The surface this antibody Fv covers is made of a helical face and the loops and strands beside it. It belongs to small ribosomal subunit protein bS16 from Wolbachia pipientis subsp. Culex pipiens. Every structure and outcome here is computed, and none is measured.

Target sequence: MAVKIRLARFGAKKRPFYRIVVADSRAPRDGRFIERIGQYDPMLPKDNKNRVVVKADRLKHWLSVGAQATERVMWFIKKGIVDLETESKKIEKKKVEKVQGQEA

Starting design: VH: EVQLVQSGAEVKKPGSSVKVSCKASGYSFRDSLISWVRQAPGQGLEWMGVIIIIPGSTNYAQKFQGRVTITADESTSTAYMELSSLRSEDTAVYYCARINIVRPGSVTYWGQGTLVTVSS VL: NFMLTQPHSVSESPGKTVTISCTRSSGSIGSVYVQWYQQRPGSAPTTVIYETNKRPSGVPDRFSGSIDSSSNSASLTISGLKTEDEADYYCQSADISSATGVFGGGTKLTVL

A model of the two together, with the target as the first chain:
């Protein structure tokens, strides 16, 4: 059994809204999950920046430790909707700021 | 302190199995990812597989699929790697390695290694 | 499936700087974190870089990690080389499609 990065349906009838979660593949779709890392609102226009929102550092972490993204989540990555390389540069800047703050 | 203490060296015959243990101390075992890595004499590191303790999920390298089983026992804070149908090419030092998947920025800690020698 | 290619060996004098490369054959090096491990003869590996460019507590700041998207590679840079840095160095990345780890072939660093 594997750890999956998948969409979990939330929202009202006829108003779909998804959380992007990390969960055991055996867990029910509305069951417990390990971590919520984002959301997907399919009702928003495709050019709206809030349509797919993902904590890129958490997605990158889980991919790095062997979680398997589902086909839909992989599609977000492959289409460039989530930019994993930009978050690497943000992480470098954050580390420098933390070190300077501790020394100050 | 994070410590990973592995079981002692073993000498095995071809066709048998070996089970190496990796006992963790100094951290929450439940929050762990445990990887198994081996190193044949004079060779580099080779990734074998992983277990995420909660929920007990495993993944294995294709090379070892069907021969390796990784398990964990929360009550003893111990992970196990069992390799079956041993051959002389399986002679290596076997390492466990651990990260905390709950805490951001966790560093990998390594066990001391377990030498497994497969000879007739 | 992909490979991580490292130079077989590198050498440099004490006080100088060395860079060890780790080139990924397919898929983006920047899509997942890269780790770097140091292994002295007869010892277990230890982590010198995690999450691509971060140092564990106790690792000197002369160790640094980076990536270069154009060459699809990661680098470990060690400045102010000391004789104690003489070791084998391994990079590690992940295969997203199979959810498995991948090590580079290793680099022997000699400090002369």
């Amino acid at each position: 059994m594997a750890v999956k990065i998948r969409l979990a349906r939330f929202g009202a009838k006829k108003r779909p809204f998804y959380r992007i979660v990390v969960a055991d593949s055996r867990a029910p779709r509305d069951g417990r999950f390990i971590e919520r890392i984002g959301q997907y609102d399919p009702m928003l226009p495709k050019d709206n920046k809030n349509r797919v929102v993902v904590k890129a550092d958490r997605l990158k972490h889980w991919l790095s430790v062997g979680a398997q993204a589902t086909e839909r989540v992989m599609w977000f990555i492959k289409k460039g909707i989530v930019d994993l390389e930009t978050e690497s540069k943000k992480i470098e800047k954050k580390k420098v700021e933390k070190v300077q703050g501790q020394e100050a | 302190e994070v410590q990973l203490v592995q079981s002692g060296a073993e000498v095995k015959k071809p066709g048998s199995s070996v089970k190496v243990s990796c006992k963790a101390s100094g951290y929450s075992f439940r929050d762990s990812l445990i990887s198994w890595v081996r190193q044949a004499p004079g060779q580099g590191l080779e990734w074998m597989g992983v277990i995420i303790i909660i929920p007990g999920s495993t993944n294995y390298a294709q090379k070892f699929q069907g021969r390796v089983t990784i398990t964990a026992d929360e009550s003893t804070s111990t992970a196990y790697m069992e390799l079956s149908s041993l051959r002389s090419e399986d002679t290596a030092v076997y390492y466990c390695a651990r990260i905390n998947i709950v805490r951001p920025g966790s560093v990998t800690y390594w066990g001391q290694g377990t030498l497994v020698t497969v000879s007739s | 499936n992909f490979m991580l290619t490292q130079p077989h060996s590198v050498s440099e004098s004490p006080g100088k700087t060395v860079t060890i490369s780790c080139t990924r054959s397919s898929g983006s090096i920047g899509s997942v974190y890269v780790q770097w491990y140091q292994q002295r003869p007869g010892s277990a590996p230890t982590t010198v870089i995690y999450e691509t460019n971060k140092r564990p507590s106790g690792v000197p700041d002369r160790f640094s990690g980076s990536i270069d998207s154009s060459s699809n590679s990661a680098s470990l840079t060690i400045s102010g080389l000391k004789t104690e840095d003489e070791a084998d160095y391994y990079c590690q990345s992940a295969d997203i499609s199979s959810a498995t780890g991948v090590f580079g072939g290793g680099t022997k660093l000699t400090v002369l």

Binder residues carry H: for the heavy chain or L: for the light chain, and target residues have no prefix. Numbering is sequential along each chain.

Q: What does L:S31→I, in CDR-L1, do to the starting design?

A: The variant is more likely to bind, by the model, and becomes the running best. Serine and isoleucine both only graze K60, L63, L84 and E85, so the contacts do not explain the gain. A larger side chain may better suit the space beside the target's two leucines.

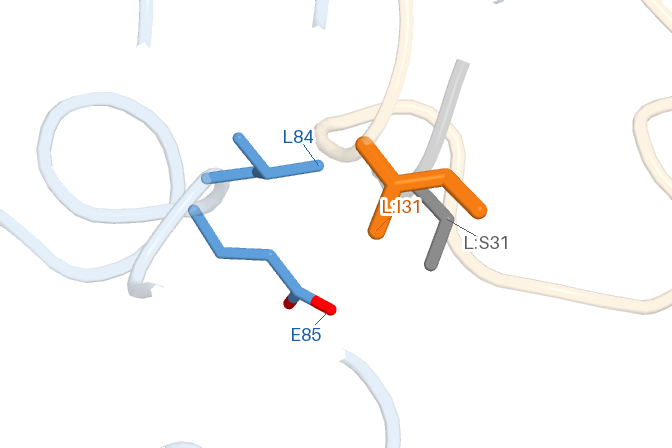
L:S31→I near L84 and E85, with the old side chain gray, the new one orange and target residues blue. Throughout, dashed lines are the polar contacts of just the one model drawn; the text counts only contacts that most of the models share.

Q: How does H:I99→E + H:V102→L, both in CDR-H3, compare with the running best?

A: Binding is about as likely, by the model, and neither replacement is kept. Neither original residue has a stable target contact. In a shifted pose, the glutamate only brushes V65 and the leucine still finds no lasting partner, which may be why the added charge and bulk matter little.

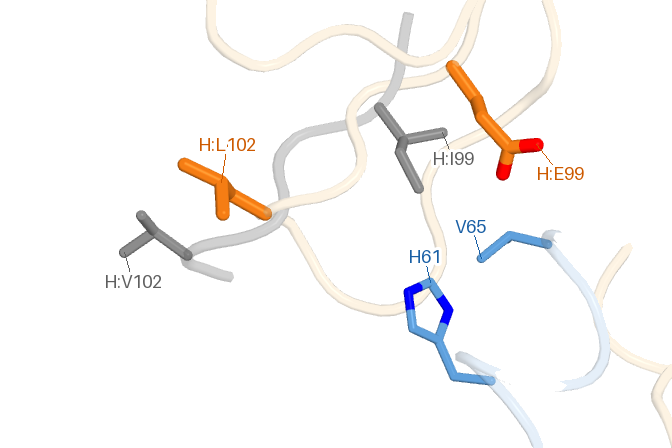
H:I99→E + H:V102→L, with target residues H61 and V65.

Q: What follows from L:V32→G in CDR-L1?

A: The model makes this variant far less likely to bind, and it is dropped. Valine rests against L63 and S64 on the helix, whereas glycine only skims K60 and S64. The pose shifts, and H:I101 meets H61. Removing the side chain probably costs close nonpolar packing and may also loosen the loop.

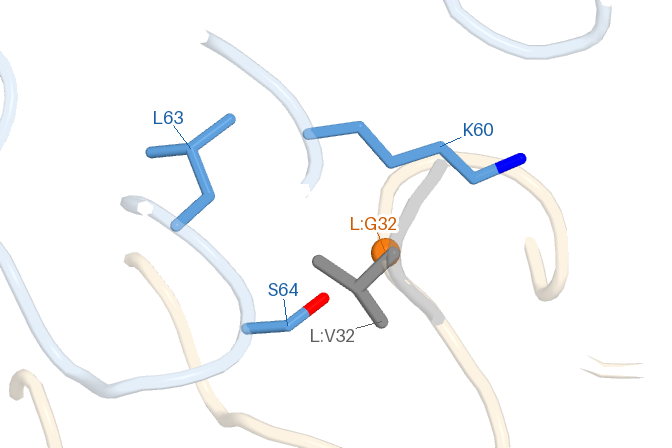
L:V32→G beside target residues K60, L63 and S64.

Q: What happens with H:R103→A + L:I31→S, in CDR-H3 and CDR-L1?

A: It is probably less likely to bind, by the model, so the running best stands. Neither residue at H:103 holds a target contact. The pose shifts, serine settles against L84 where isoleucine only grazed it, and H:D31 and H:V102 reach A104. These added contacts do not account for the apparent decline.

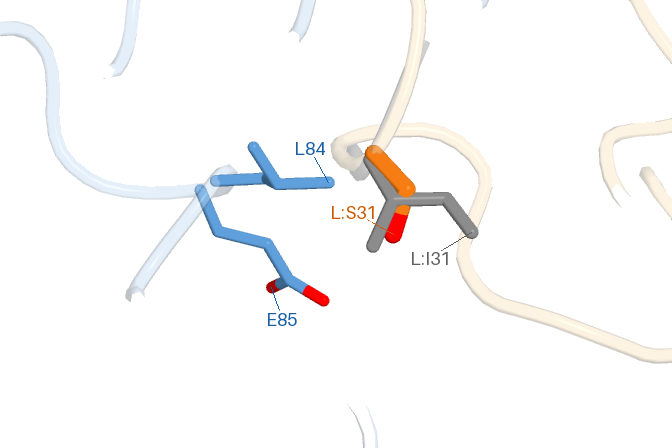
L:I31→S near L84 and E85, with the old binder laid onto the new pose.

Q: Does L:A94→S, in CDR-L3, change the prediction?

A: The modelled likelihood of binding hardly moves, and alanine stays. Its packing against S64 gives way to a hydrogen bond from serine to the S64 backbone. As the pose shifts, some contacts form, including H:P55 with M1 and A2, and others go, including L:V32 with S64. The exchanges may roughly cancel.

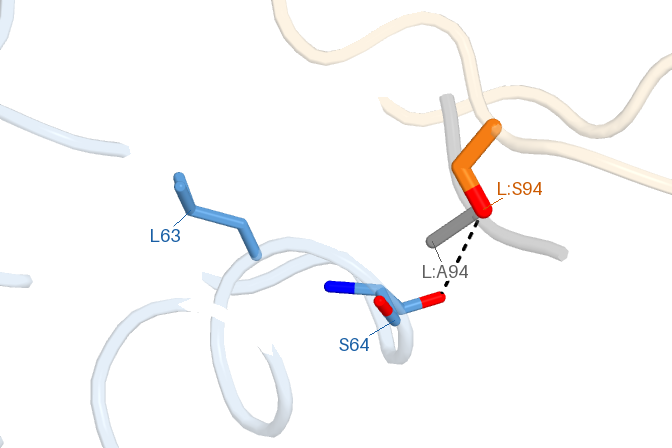
L:A94→S beside target residues L63 and S64.

Q: How does H:R103→K + L:A99→G, in CDR-H3 and CDR-L3, fare?

A: By the model it is more likely to bind, and both replacements enter the running best. Lysine keeps the positive charge and, like arginine, has no settled target contact. Alanine lies against the loop residues G66 and Q68, which glycine only brushes. A smaller, more flexible residue might permit the accompanying shift in pose, but the contacts give no clear reason, and neither replacement can be credited alone.

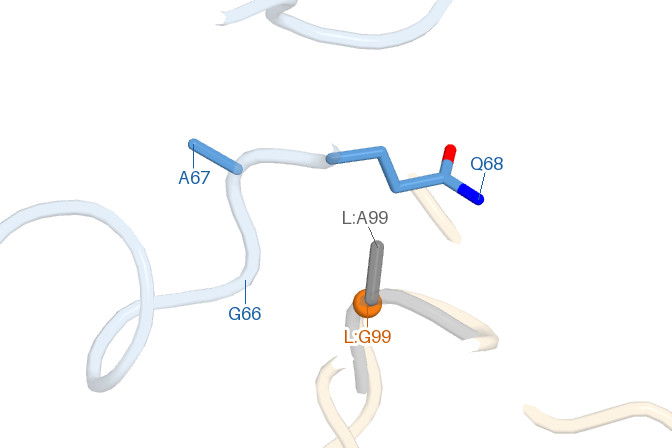
L:A99→G with target residues G66, A67 and Q68.

Q: What is the effect of H:T58→V + L:G30→Q, in CDR-H2 and CDR-L1?

A: The variant is about as likely to bind, by the model, and is set aside. Both residues at H:58 merely graze M1. Glutamine leans on T86, but glycine's backbone hydrogen bond to K60 is gone. Elsewhere, hydrogen bonds to D24 and E85 disappear while H:I101 meets V65, so new packing may offset lost polar contacts.

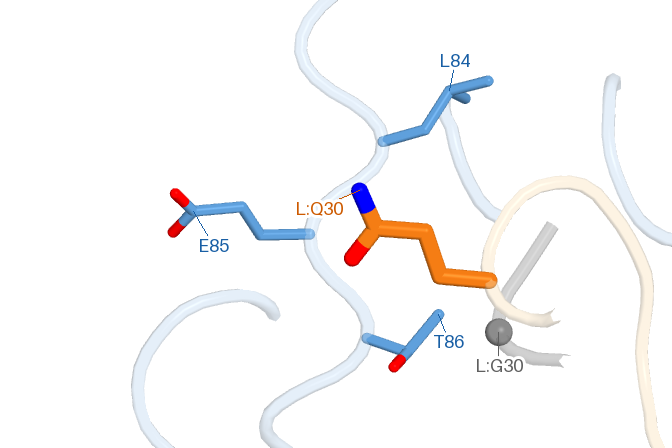
L:G30→Q near target residues L84, E85 and T86.

Q: Where does L:I31→S + L:A94→S, in CDR-L1 and CDR-L3, leave the design?

A: It is less likely to bind, by the model, and the pair is rejected. In the running best, L:I31 sits against L84, which serine only skims. L:S94 keeps the packing on S64 and adds a hydrogen bond to its backbone. Since L:A94→S alone makes little difference in an earlier variant, the smaller side chain at L:31 is the likelier cause.

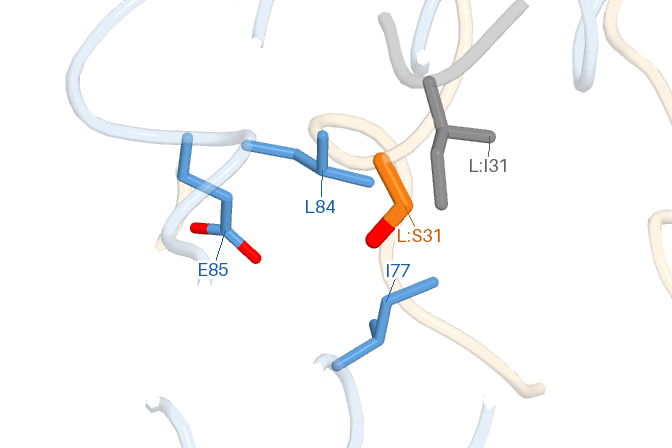
L:I31→S with target residues I77, L84 and E85.

Q: What comes of H:P55→V + L:G99→A, in CDR-H2 and CDR-L3?

A: Binding becomes less likely in the model, so neither is retained. The binder takes a different pose: proline lies against the strand residue D24, but valine lands on K60 and L84. L:99 moves from the edge of G66 and Q68 onto H61. Proline's rigid ring may help shape its loop for the original pose, though the two effects cannot be separated.

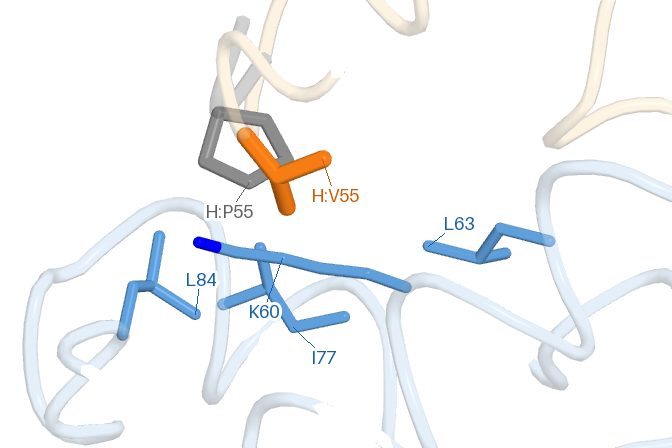
H:P55→V with K60, L63, I77 and L84, the old binder overlaid on the new pose.

Q: What does H:S57→V do in CDR-H2?

A: It leaves the predicted chance of binding much the same, and serine remains. Valine cannot make serine's side-chain hydrogen bond to D24 and instead nestles against M1, A2, V3 and D24. This spot seems to accept either a small polar group or nonpolar packing.

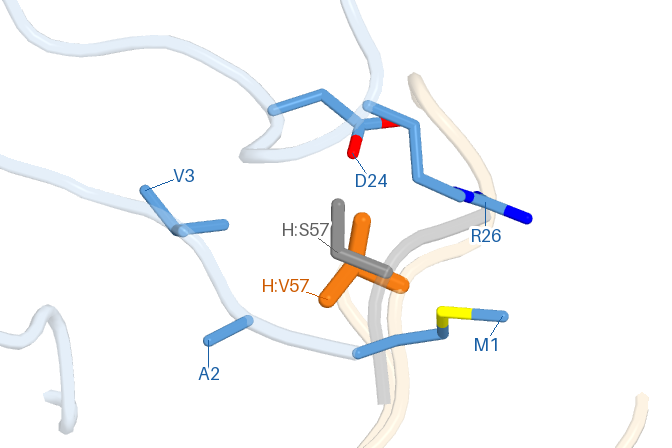
H:S57→V among target residues M1, A2, V3, D24 and R26.

Q: How does the design respond to H:L33→V + L:V32→Y, in CDR-H1 and CDR-L1?

A: It is far less likely to bind, by the model, and both are discarded. Leucine at H:33 presses on V65, which the shorter valine scarcely reaches. Tyrosine at L:32 keeps L63 but loses S64, and neighbouring L:I31 comes off L84, although the heavy chain gains helix contacts elsewhere. Too little reach at one site, too much bulk at the other, or both could be responsible.

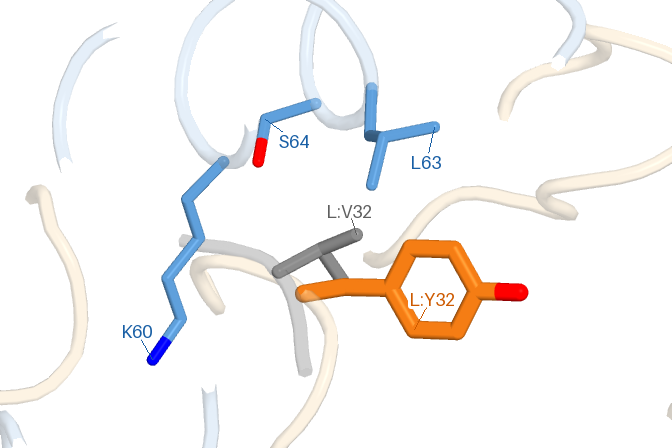
L:V32→Y beside target residues K60, L63 and S64.

Q: What about L:I31→H + L:A94→L, in CDR-L1 and CDR-L3?

A: The model finds it about equally likely to bind, and the running best is unchanged. Histidine keeps the contact with L84 and adds I77, while leucine lies on G66 in place of alanine's S64. This suggests that filling the space at L:31 matters more than being strictly aliphatic.

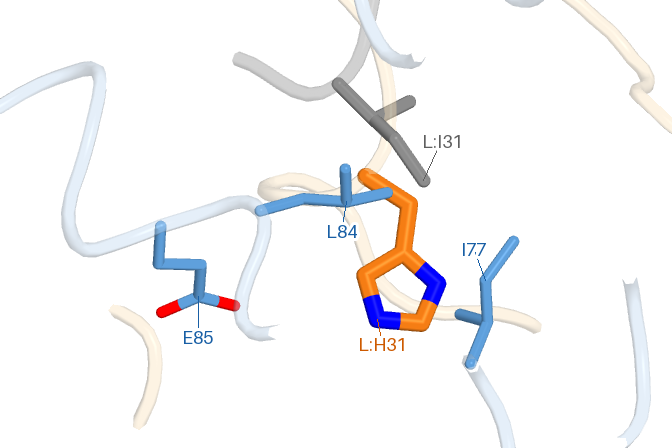
L:I31→H near target residues I77, L84 and E85.

Q: What results from H:T58→I + L:Y33→L, in CDR-H2 and CDR-L1?

A: Predicted binding is about as likely as before, and the pair is not carried forward. H:58 still only grazes M1. Like tyrosine, leucine covers K60, H61 and S64 and hydrogen-bonds to S64 through its backbone. The aromatic ring and its hydroxyl therefore appear dispensable when another sizeable side chain takes their place.

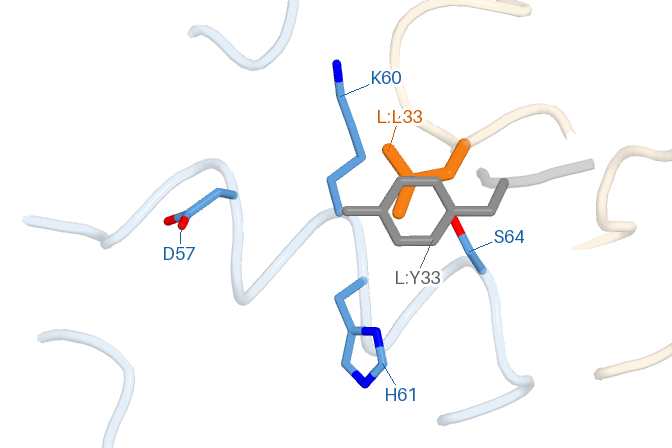
L:Y33→L with target residues D57, K60, H61 and S64.

Q: And H:T58→L + L:Y33→S, at the same positions?

A: This variant is far less likely to bind, by the model, and is dropped. No reliable pose emerges, so its contacts cannot be read. H:T58 is only at the fringe of M1, and variants with valine or isoleucine there hold level. Suspicion thus falls on serine being too small to replace tyrosine across K60, H61 and S64, though it is not tested alone.

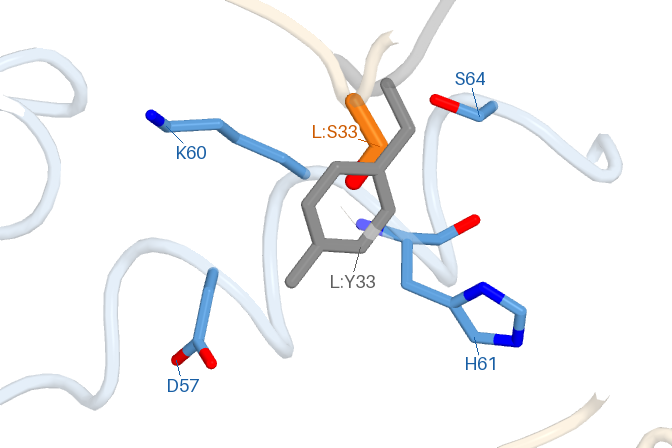
L:Y33→S with target residues D57, K60, H61 and S64.

Q: How does H:G56→D + H:I101→V, in CDR-H2 and CDR-H3, turn out?

A: Binding is more likely, by the model, and this becomes the running best. Glycine has no stable contact, whereas aspartate makes a backbone hydrogen bond to R26, whose positive charge may also suit it. Valine keeps isoleucine's packing on W62 and adds a backbone hydrogen bond to H61, perhaps because a shorter side chain lets the loop approach. H:P55 gains V3, while H:S57 loses its bond to D24. Either replacement, or both, may supply the gain.

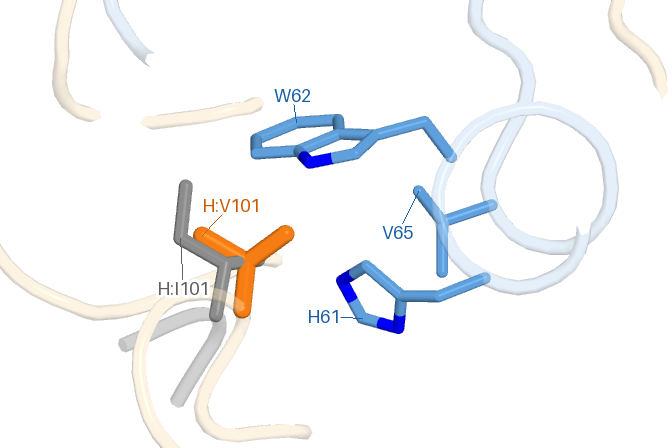
H:I101→V beside target residues H61, W62 and V65.

Q: What does L:V32→G + L:S98→L, in CDR-L1 and CDR-L3, bring?

A: The model rates it less likely to bind, and neither replacement is adopted. Glycine again trades valine's packing on L63 and S64 for glancing contact with K60 and S64, while both residues at L:98 only brush Q68. CDR-H3 gains contacts with R58, V65 and A104. Given the earlier result for L:V32→G alone, the missing valine is the probable cause.

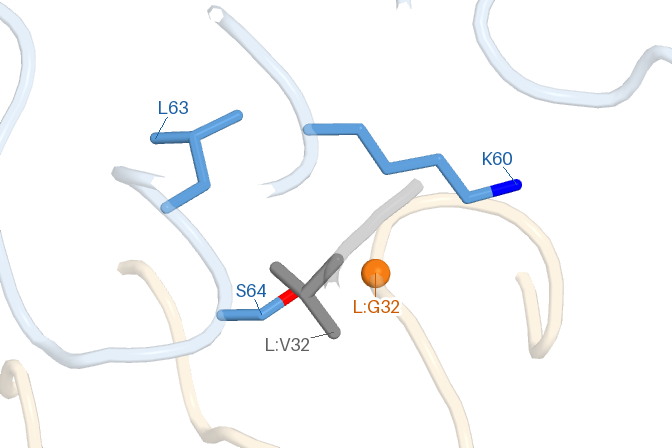
L:V32→G with target residues K60, L63 and S64.

The overall best design carries H:G56→D + H:I101→V + H:R103→K + L:S31→I + L:A99→G. By the model, it is far more likely to bind than the starting design, and its interface is predicted with confidence.

Final design: VH: EVQLVQSGAEVKKPGSSVKVSCKASGYSFRDSLISWVRQAPGQGLEWMGVIIIIPDSTNYAQKFQGRVTITADESTSTAYMELSSLRSEDTAVYYCARINVVKPGSVTYWGQGTLVTVSS VL: NFMLTQPHSVSESPGKTVTISCTRSSGSIGIVYVQWYQQRPGSAPTTVIYETNKRPSGVPDRFSGSIDSSSNSASLTISGLKTEDEADYYCQSADISSGTGVFGGGTKLTVL

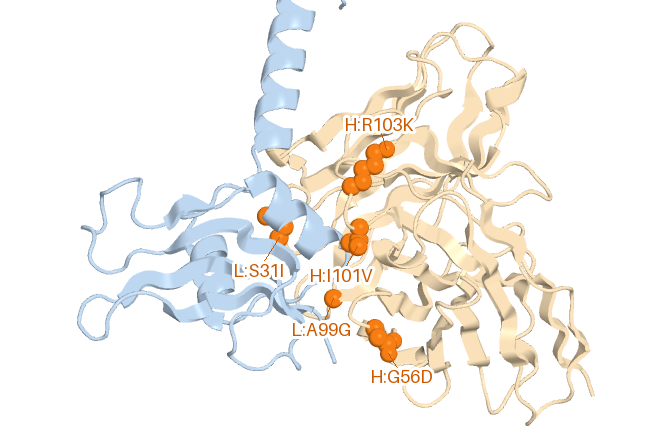
The whole final complex, with the target pale blue, the binder pale orange and side chains that differ from the start as orange spheres.

Against this target, the predictions favor close packing along the helix from K60 to V65, with CDR-L1 central to the fit. They prefer a side chain large enough to fill the space by L84 at L:31, such as isoleucine or histidine, a compact valine at L:32 against L63 and S64, and tyrosine or leucine at L:33 across K60, H61 and S64. H:L33 on V65, L:A94 on S64 and L:I96 on L63 and M74 extend this modelled patch, although L:I96 is never varied.

In the heavy chain, they favor keeping H:P55 against the strands, and pairing H:D56 by R26 with H:V101 by H61 and W62, both making backbone hydrogen bonds. H:K103 and L:G99 are likewise supported only as a pair. The replacements to avoid are glycine at L:32 and serine at L:31, and, on the weaker evidence of combined changes, tyrosine at L:32, serine at L:33 and valine at H:33 or H:55.